# Fitting a nanobody to a charged helical surface of DnaK

This site on the molecular chaperone DnaK from Ectobacillus is mostly helical and crowded with charged side chains. A binder has to displace water from those groups and offer them suitable partners in return, with little hydrophobic surface to help. All structures and binding effects described here are computed, not measured in a laboratory.

Target sequence: MDTATIYFDIRQELELIRRELRARLAQEQHQMYFMETSVELFGPVLTEEEAKRRTVLQHIQEDLKDVELALCKMDNGTYGVCEETGQTLSLRQLHIMPTARTMNELLYQRLQSV

Starting nanobody: QVQLVETGGGLVQPGGSLRLSCTASGFRYRYYEMTWYRQAPGKQRELVAVIRAASGRTNYTDSVRGRFTISRDNTKNMVYLQMNSLKPEDTAVYYCNVGNDDSWGQGTQVTVSS

Here is the predicted structure of the unmutated complex.
């Protein structure tokens, strides 16, 4: 069975997330350029807002990498397999956490959301 | 328009527990990381916890790691902060926030005193 058929709805969600994260990445990179320019002119006056922006930028980059990896796995037919055990991850679990790479991630997420 | 409503604060003795809730509306909640911040009187607002949209990963400031747990329920558009083993140093107004949004709710007061 074709992975594009089985995971169609999950792929559509991942593509929407990728589009949103790419747009947010561009916005945050523009803000970081502004902040780097301001630090040069004004010193460390922007520390709290700068720290927030740097953290958000880092998280967007990491999440985008996870989303792009999941989409790459769908393209090459390896999506939905636990990287640690080789067991197939269930469709239900992947709908909850589409970027999951291991069974432990799914168990932790389930406990947190209940 | 982004709307954030924090609830669940109160007065508690040291060692006690509280569960904060944040209701989020006016945006595509599922695609954004959510954060908790806190601000004590006369101090800078500080990051407490973050939960990612895509990966579901969490991170905490060192002073709360192991005592606080952030979680989210995407079906209810809710984010939570379970606070255990509360200390007087945790006394603050707690705010939730969406990724790179500049909007803030009114927050919820947490007071830890004997």
């Amino acid at each position: 069975m074709d992975t594009a058929t089985i995971y169609f709805d999950i792929r559509q969600e991942l593509e929407l997330i990728r589009r949103e994260l790419r747009a947010r990445l561009a916005q945050e990179q523009h803000q970081m350029y502004f902040m780097e320019t301001s630090v040069e002119l004004f010193g460390p006056v922007l520390t709290e807002e700068e720290a927030k922006r740097r953290t958000v930028l880092q998280h967007i980059q990491e999440d985008l990498k996870d989303v792009e990896l999941a989409l790459c796995k769908m393209d090459n037919g390896t999506y939905g397999v636990c990287e640690e055990t080789g067991q197939t991850l269930s469709l239900r679990q992947l709908h909850i956490m589409p970027t999951a790479r291991t069974m432990n991630e799914l168990l932790y997420q389930r406990l947190q959301s209940v | 328009q982004v709307q954030l409503v924090e609830t669940g604060g109160g007065l508690v003795q040291p060692g006690g527990s509280l569960r904060l809730s944040c209701t989020a509306s006016g945006f595509r909640y599922r695609y954004y990381e959510m954060t908790w911040y806190r601000q004590a009187p006369g101090k800078q607002r500080e990051l407490v916890a973050v939960i990612r949209a895509a990966s579901g990963r969490t991170n905490y400031t060192d002073s709360v790691r192991g005592r606080f747990t952030i979680s989210r329920d995407n079906t209810k558009n809710m984010v939570y902060l379970q606070m255990n083993s509360l200390k007087p140093e945790d006394t603050a107004v707690y705010y939730c926030n969406v990724g790179n949004d500049d909007s803030w709710g009114q927050g919820t007061q947490v007071t830890v005193s004997s």

Numbering runs sequentially along each chain, without an antibody scheme. In the nanobody's first binding loop, CDR1, Y31 lies against target L16, I17 and E20, and E33 hydrogen-bonds to target H59. In CDR2, R52 forms salt bridges with target E62 and D63, and R57 with target D66. In CDR3, N100 hydrogen-bonds to target E28.

## The arginines of CDR1 and CDR2

Step 1, R30Y/R57K, is predicted to be of little consequence for binding. Tyrosine gives up the salt bridge from R30 to target E13 and rests against E13 and I17. Lysine keeps the positive charge at 57, pairing with target D66 and now E105 while touching M97. Conserving that charge may be why the swap is tolerated. The starting design stays.

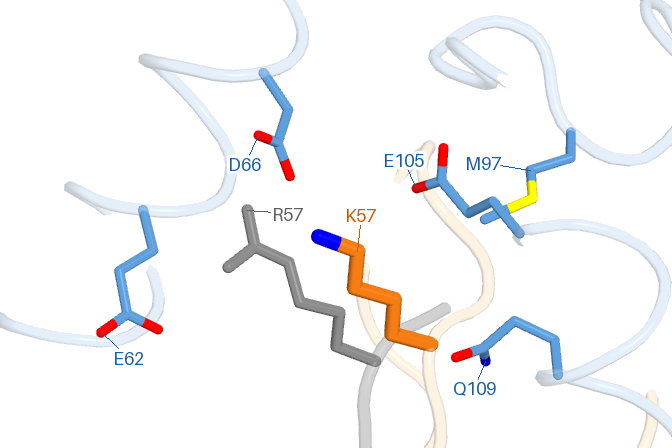
R57K among target E62, D66, M97, E105 and Q109, with the old side chain gray, the new one orange and target residues blue. In every panel, a dashed line is a polar contact in that particular model; the text counts only contacts that most of the models share.

Step 2 is R28W/R30L, and expected binding afterwards is about the same. Neither side chain at 28 holds a lasting contact, and leucine at 30 lets go of target E13 as the pose shifts. That salt bridge therefore looks dispensable, perhaps because water competes well for both charges. Neither mutation is kept.

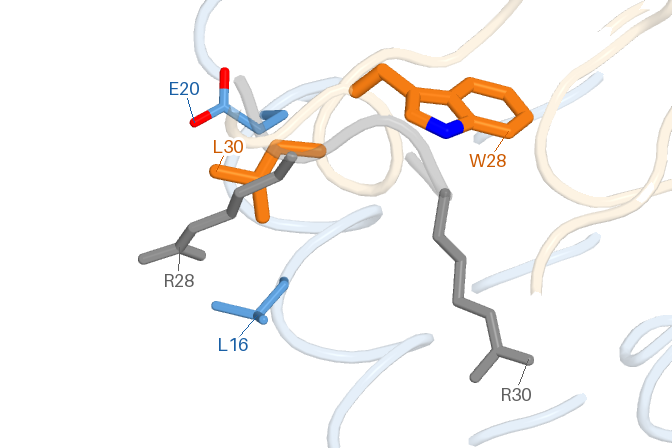
R28W/R30L near target L16 and E20, with the old binder laid onto the new pose.

## CDR2 and its neighbouring loops

With S55H/D102H, step 3, binding would probably be much as before. Binder position 55 exchanges a hydrogen bond to target D63 for contact with P98, while H102 reaches target E49. The pose shifts and binder Y32 loses its hydrogen bond to target E20, so gains and losses may cancel. The starting design remains.

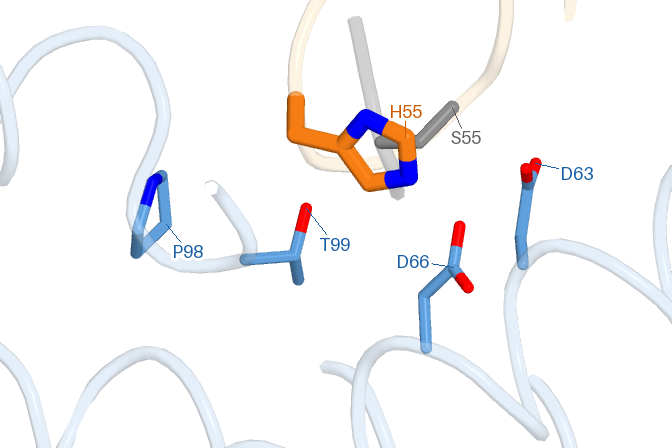
S55H with target D63, D66, P98 and T99, the old binder superposed on the new pose.

Step 4, G56N/T58S, gives a predicted affinity gain. Where glycine only grazed target Q109, N56 hydrogen-bonds to the backbone of target I96. Threonine at 58 brushed target Y108, whereas S58 bonds through its backbone to target Q109, against which binder R57 also settles. Together the mutations appear to fasten CDR2 to the target's C-terminal region, and both are carried forward.

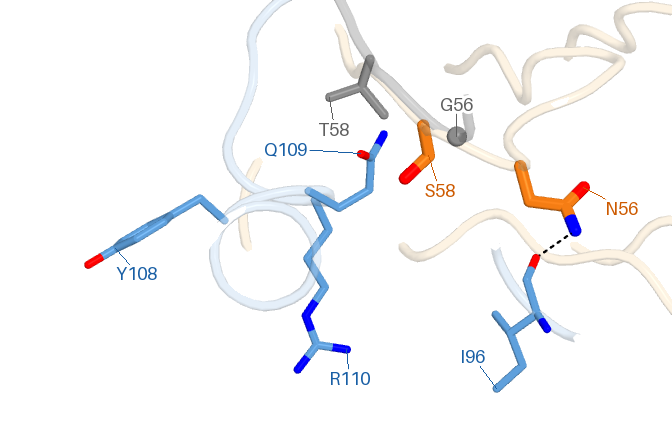
G56N/T58S beside target I96, Y108, Q109 and R110.

Under Y31I/R52Q, step 5, modelled binding is far worse. Y31 covered target L16, I17 and E20, while R52 held target H59 and bridged E62 and D63. The variant cannot be placed reliably, so its contacts are unknown. Losing either the broad ring or the positive charge could be responsible, and the pair is dropped.

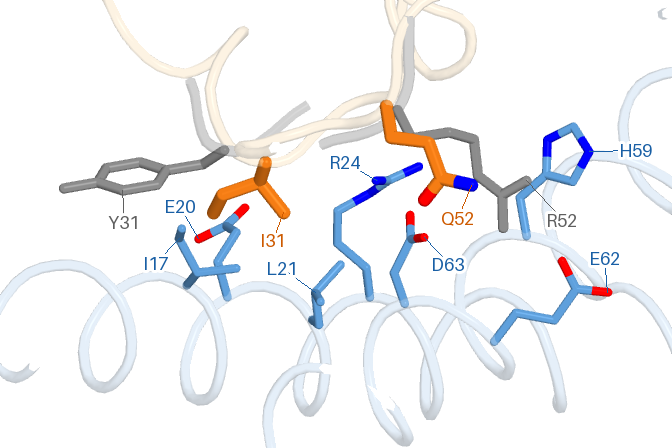
Y31I/R52Q laid onto the earlier pose, with target I17, E20, R24, H59, E62 and D63.

Step 6, S55F/R57T, is predicted to be very harmful and is also discarded. S55 sat loosely beside target D63 and the stretch from I96 to T99, and R57 paired with target D66 and E105. No trustworthy pose emerges. Threonine lacks the reach and charge for those salt bridges, although the phenylalanine may contribute too.

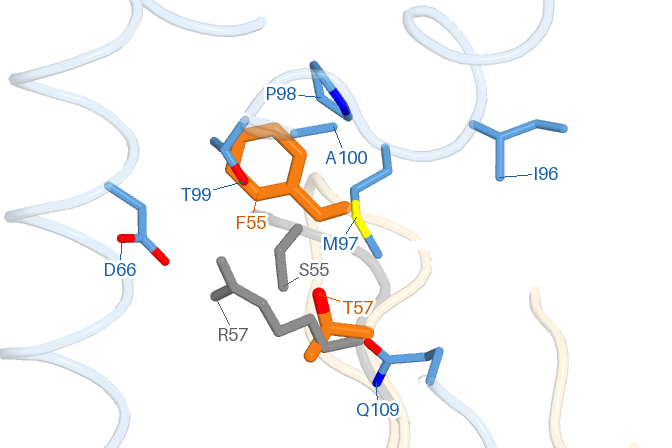
S55F/R57T placed on the earlier pose, near target D66, I96 to A100, and Q109.

Step 7 is D101E/D102V, and computed binding afterwards is improved. The two CDR3 aspartates only skimmed the target. Now E101 makes a backbone hydrogen bond to target K52, and V102 leans on target E49, where removing a negative charge may ease repulsion. Farther away, binder S58, Y60 and T69 gain contacts with target S113. Both mutations join the best design so far.

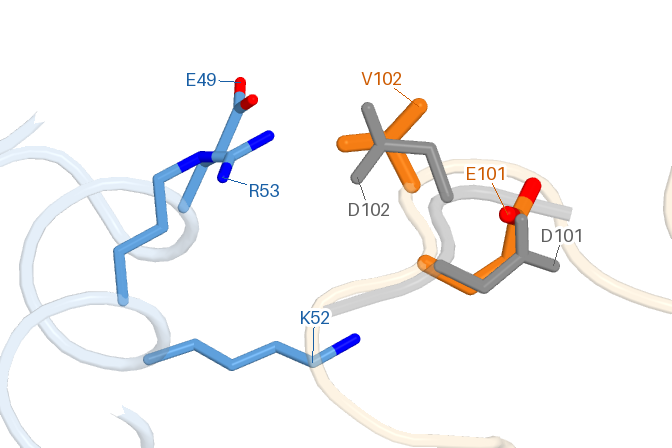
D101E/D102V with target E49, K52 and R53.

## The central helix and its flanks

With E33D/S55L, step 8, predicted binding would be severely compromised. E33 lay against target H59 and hydrogen-bonded to it, and aspartate, one carbon shorter, may not reach. Leucine also adds bulk where serine lightly met target D63 and the nearby loop. Without a dependable pose, both explanations remain conjecture. Neither mutation is retained.

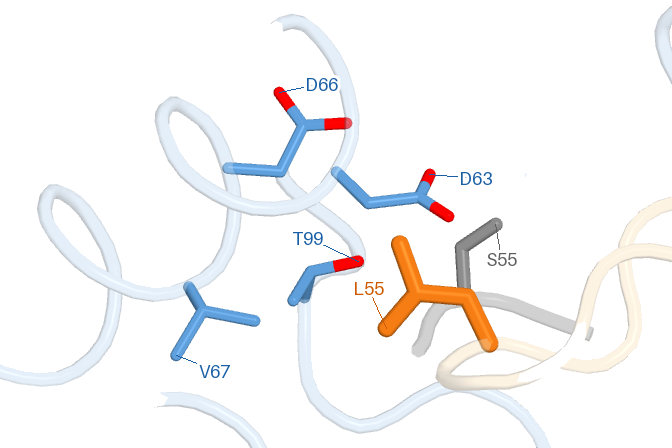
S55L beside target D63, D66, V67 and T99.

Step 9, Y31L/S58N, brings a predicted affinity loss and is set aside. Leucine keeps the tyrosine's contacts with target I17, E20 and R24 but loses L16. N58 still hydrogen-bonds to target Q109, yet lacks the serine's backbone bond there and its bond to target S113. Binder Y60 and T69 also lose contacts with S113, so either flank could account for the decline.

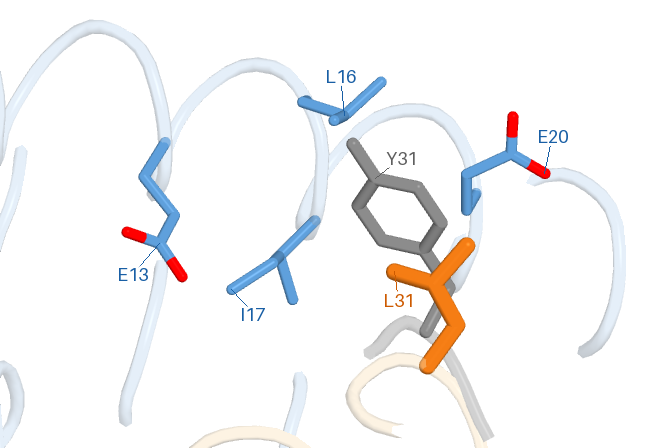
Y31L against target E13, L16, I17 and E20.

Under R52G/N56F, step 10, binding is expected to be far worse. Glycine gives up the arginine's hold on target H59 and its salt bridges to E62 and D63. F56 rests on target Q109 but has no amide to bond with the I96 backbone. The pose shifts, and binder E33 leaves target H59 for R24. The new contacts apparently do not compensate, and the variant is dropped.

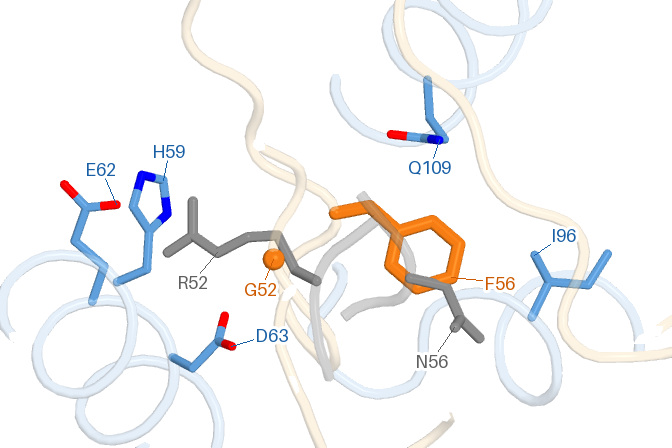
R52G/N56F with target H59, E62, D63, I96 and Q109.

Step 11, Y32W/R52H, is computed to be very harmful and is not kept. Y32 lay against target R24, but the variant has no reliable placement to show whether tryptophan can do likewise. Histidine is shorter than arginine and mostly neutral, so it is probably a poor partner for target E62 and D63.

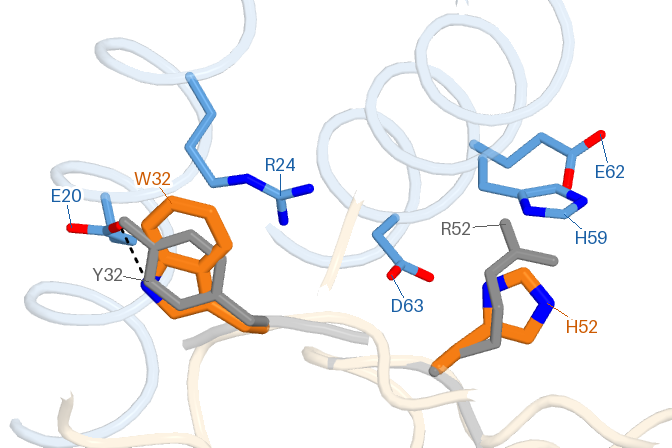
Y32W/R52H with target E20, R24, H59, E62 and D63.

Step 12 is S55G/N100Y, and predicted binding afterwards is reduced. Glycine, like serine, only brushes the target around P98. Y100 lies against target E28 and V56, without the asparagine's hydrogen bond to E28 or its contact with R53. Binder S58 also loses its bonds to target Q109. The missing polar contacts plausibly outweigh anything the ring adds, and the best design so far stands.

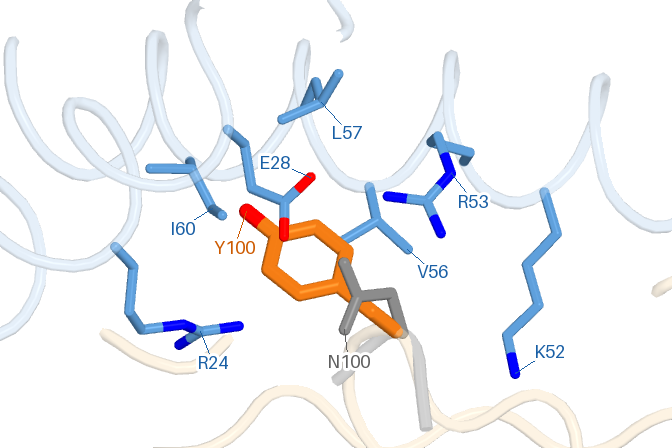
N100Y among target R24, E28, K52, R53, V56, L57 and I60.

With E33N/R52Q, step 13, modelled binding would be badly compromised, so the pair is discarded. E33 sat close to the like charge of target D63, so a neutral amide might seem helpful. However, glutamine at 52 cannot form salt bridges with target E62 and D63, and both replaced residues held target H59. No credible pose results, which suggests that amides cannot stand in for this charged pair.

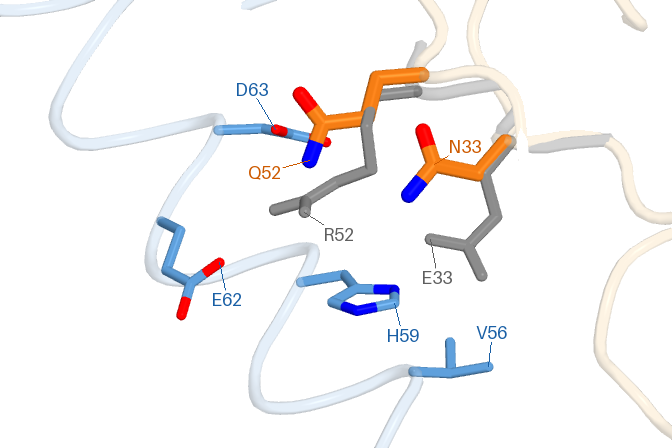
E33N/R52Q laid onto the earlier pose, with target V56, H59, E62 and D63.

Step 14, R57Y/N100G, gives a large predicted affinity loss and is rejected. R57 bridged target D66 and E105 while lying along M97 and Q109, and N100 engaged target E28, R53 and V56. Neither replacement keeps a stable contact, and the nanobody adopts a different pose, probably because two loops lose their footing at once.

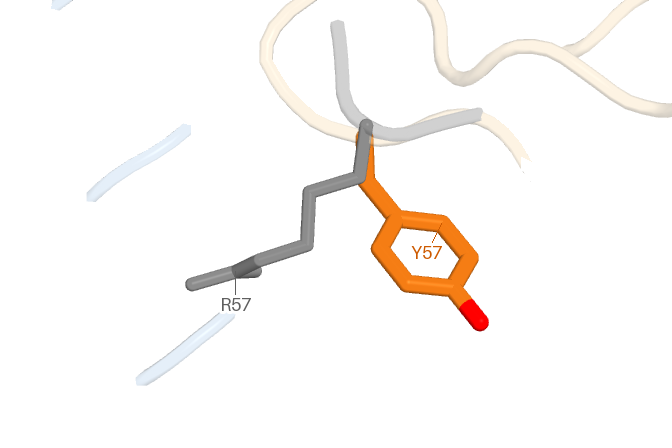
R57Y, with the old binder laid onto the new pose and no target residue near enough to draw.

## CDR1 and the N-terminal helix

Under Y32Q/A53G, step 15, predicted binding is better. Glutamine rests on target R24 as tyrosine did, and glycine loses a faint contact with target D63, so the mutated sites explain little. Nearby, binder Y29 now lies against target E20 and R24 and hydrogen-bonds to Q27. That may outweigh the losses, which include the salt bridge from binder R30 to target E13. Both mutations are carried forward.

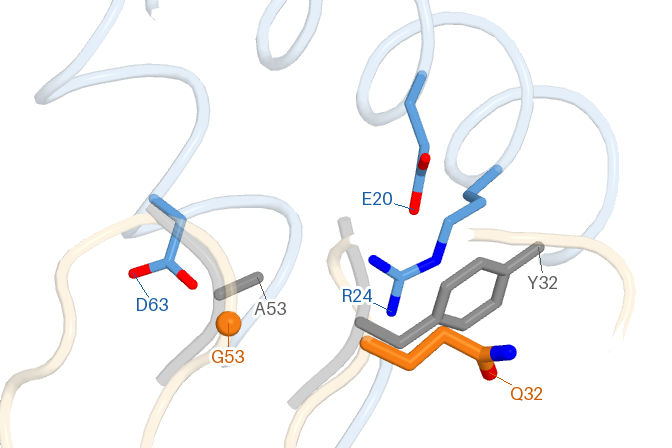
Y32Q/A53G with target E20, R24 and D63.

Step 16, Y29F/I51L, is predicted to be very harmful and is not kept. Phenylalanine lacks the hydroxyl available to bond with target Q27, and its ring also leaves target E20 and R24. Binder R30 and Y31 lose backbone bonds to E20 as well. The hydroxyl may help seat CDR1, although position 51, which has no lasting target contact in either form, could act through the nanobody's fold.

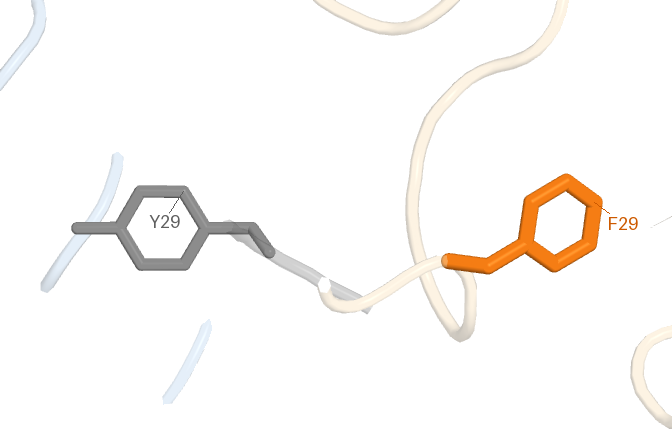
Y29F, with the old binder superposed on the new pose and no target residue within drawing range.

## The whole interface

The best design overall comes from step 15 and carries Y32Q/A53G/G56N/T58S/D101E/D102V. It is predicted to bind far better than the start, with moderate confidence in the modelled interface.

Final nanobody: QVQLVETGGGLVQPGGSLRLSCTASGFRYRYQEMTWYRQAPGKQRELVAVIRGASNRSNYTDSVRGRFTISRDNTKNMVYLQMNSLKPEDTAVYYCNVGNEVSWGQGTQVTVSS

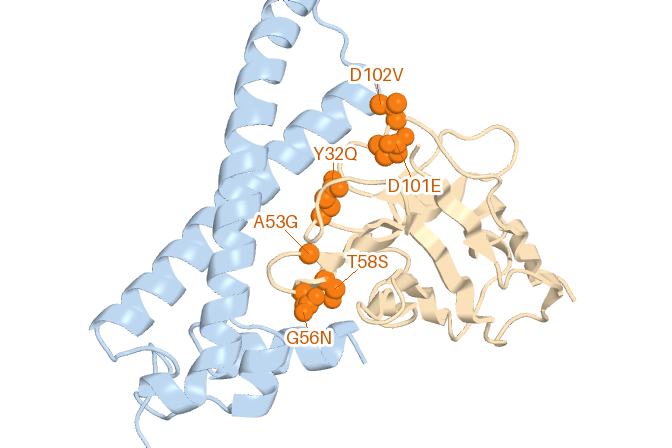
The final complex, with the target pale blue, the binder pale orange and side chains that differ from the start as orange spheres.

Because mutations came in pairs, individual roles are inferred. The predictions favor long, positive side chains facing the target's acids: arginine at binder position 52 for target E62 and D63, and arginine or perhaps lysine at 57 for target D66 and E105. In CDR1 they favor tyrosines at 29 and 31 along the N-terminal helix, glutamine at 32 together with glycine at 53 in CDR2, and glutamate at 33 for target H59.

Around that core they favor compact polar residues: N56 for the backbone of target I96, S58 for target Q109, and N100 for target E28. E101 and V102 are preferred to two aspartates beside target K52 and E49, while binder positions 28 and 30 appear tolerant. The changes to avoid, on these predictions, are removing the positive charge at 52 or 57 and trading a hydrogen-bonding group at 29, 56 or 100 for a ring that offers only packing.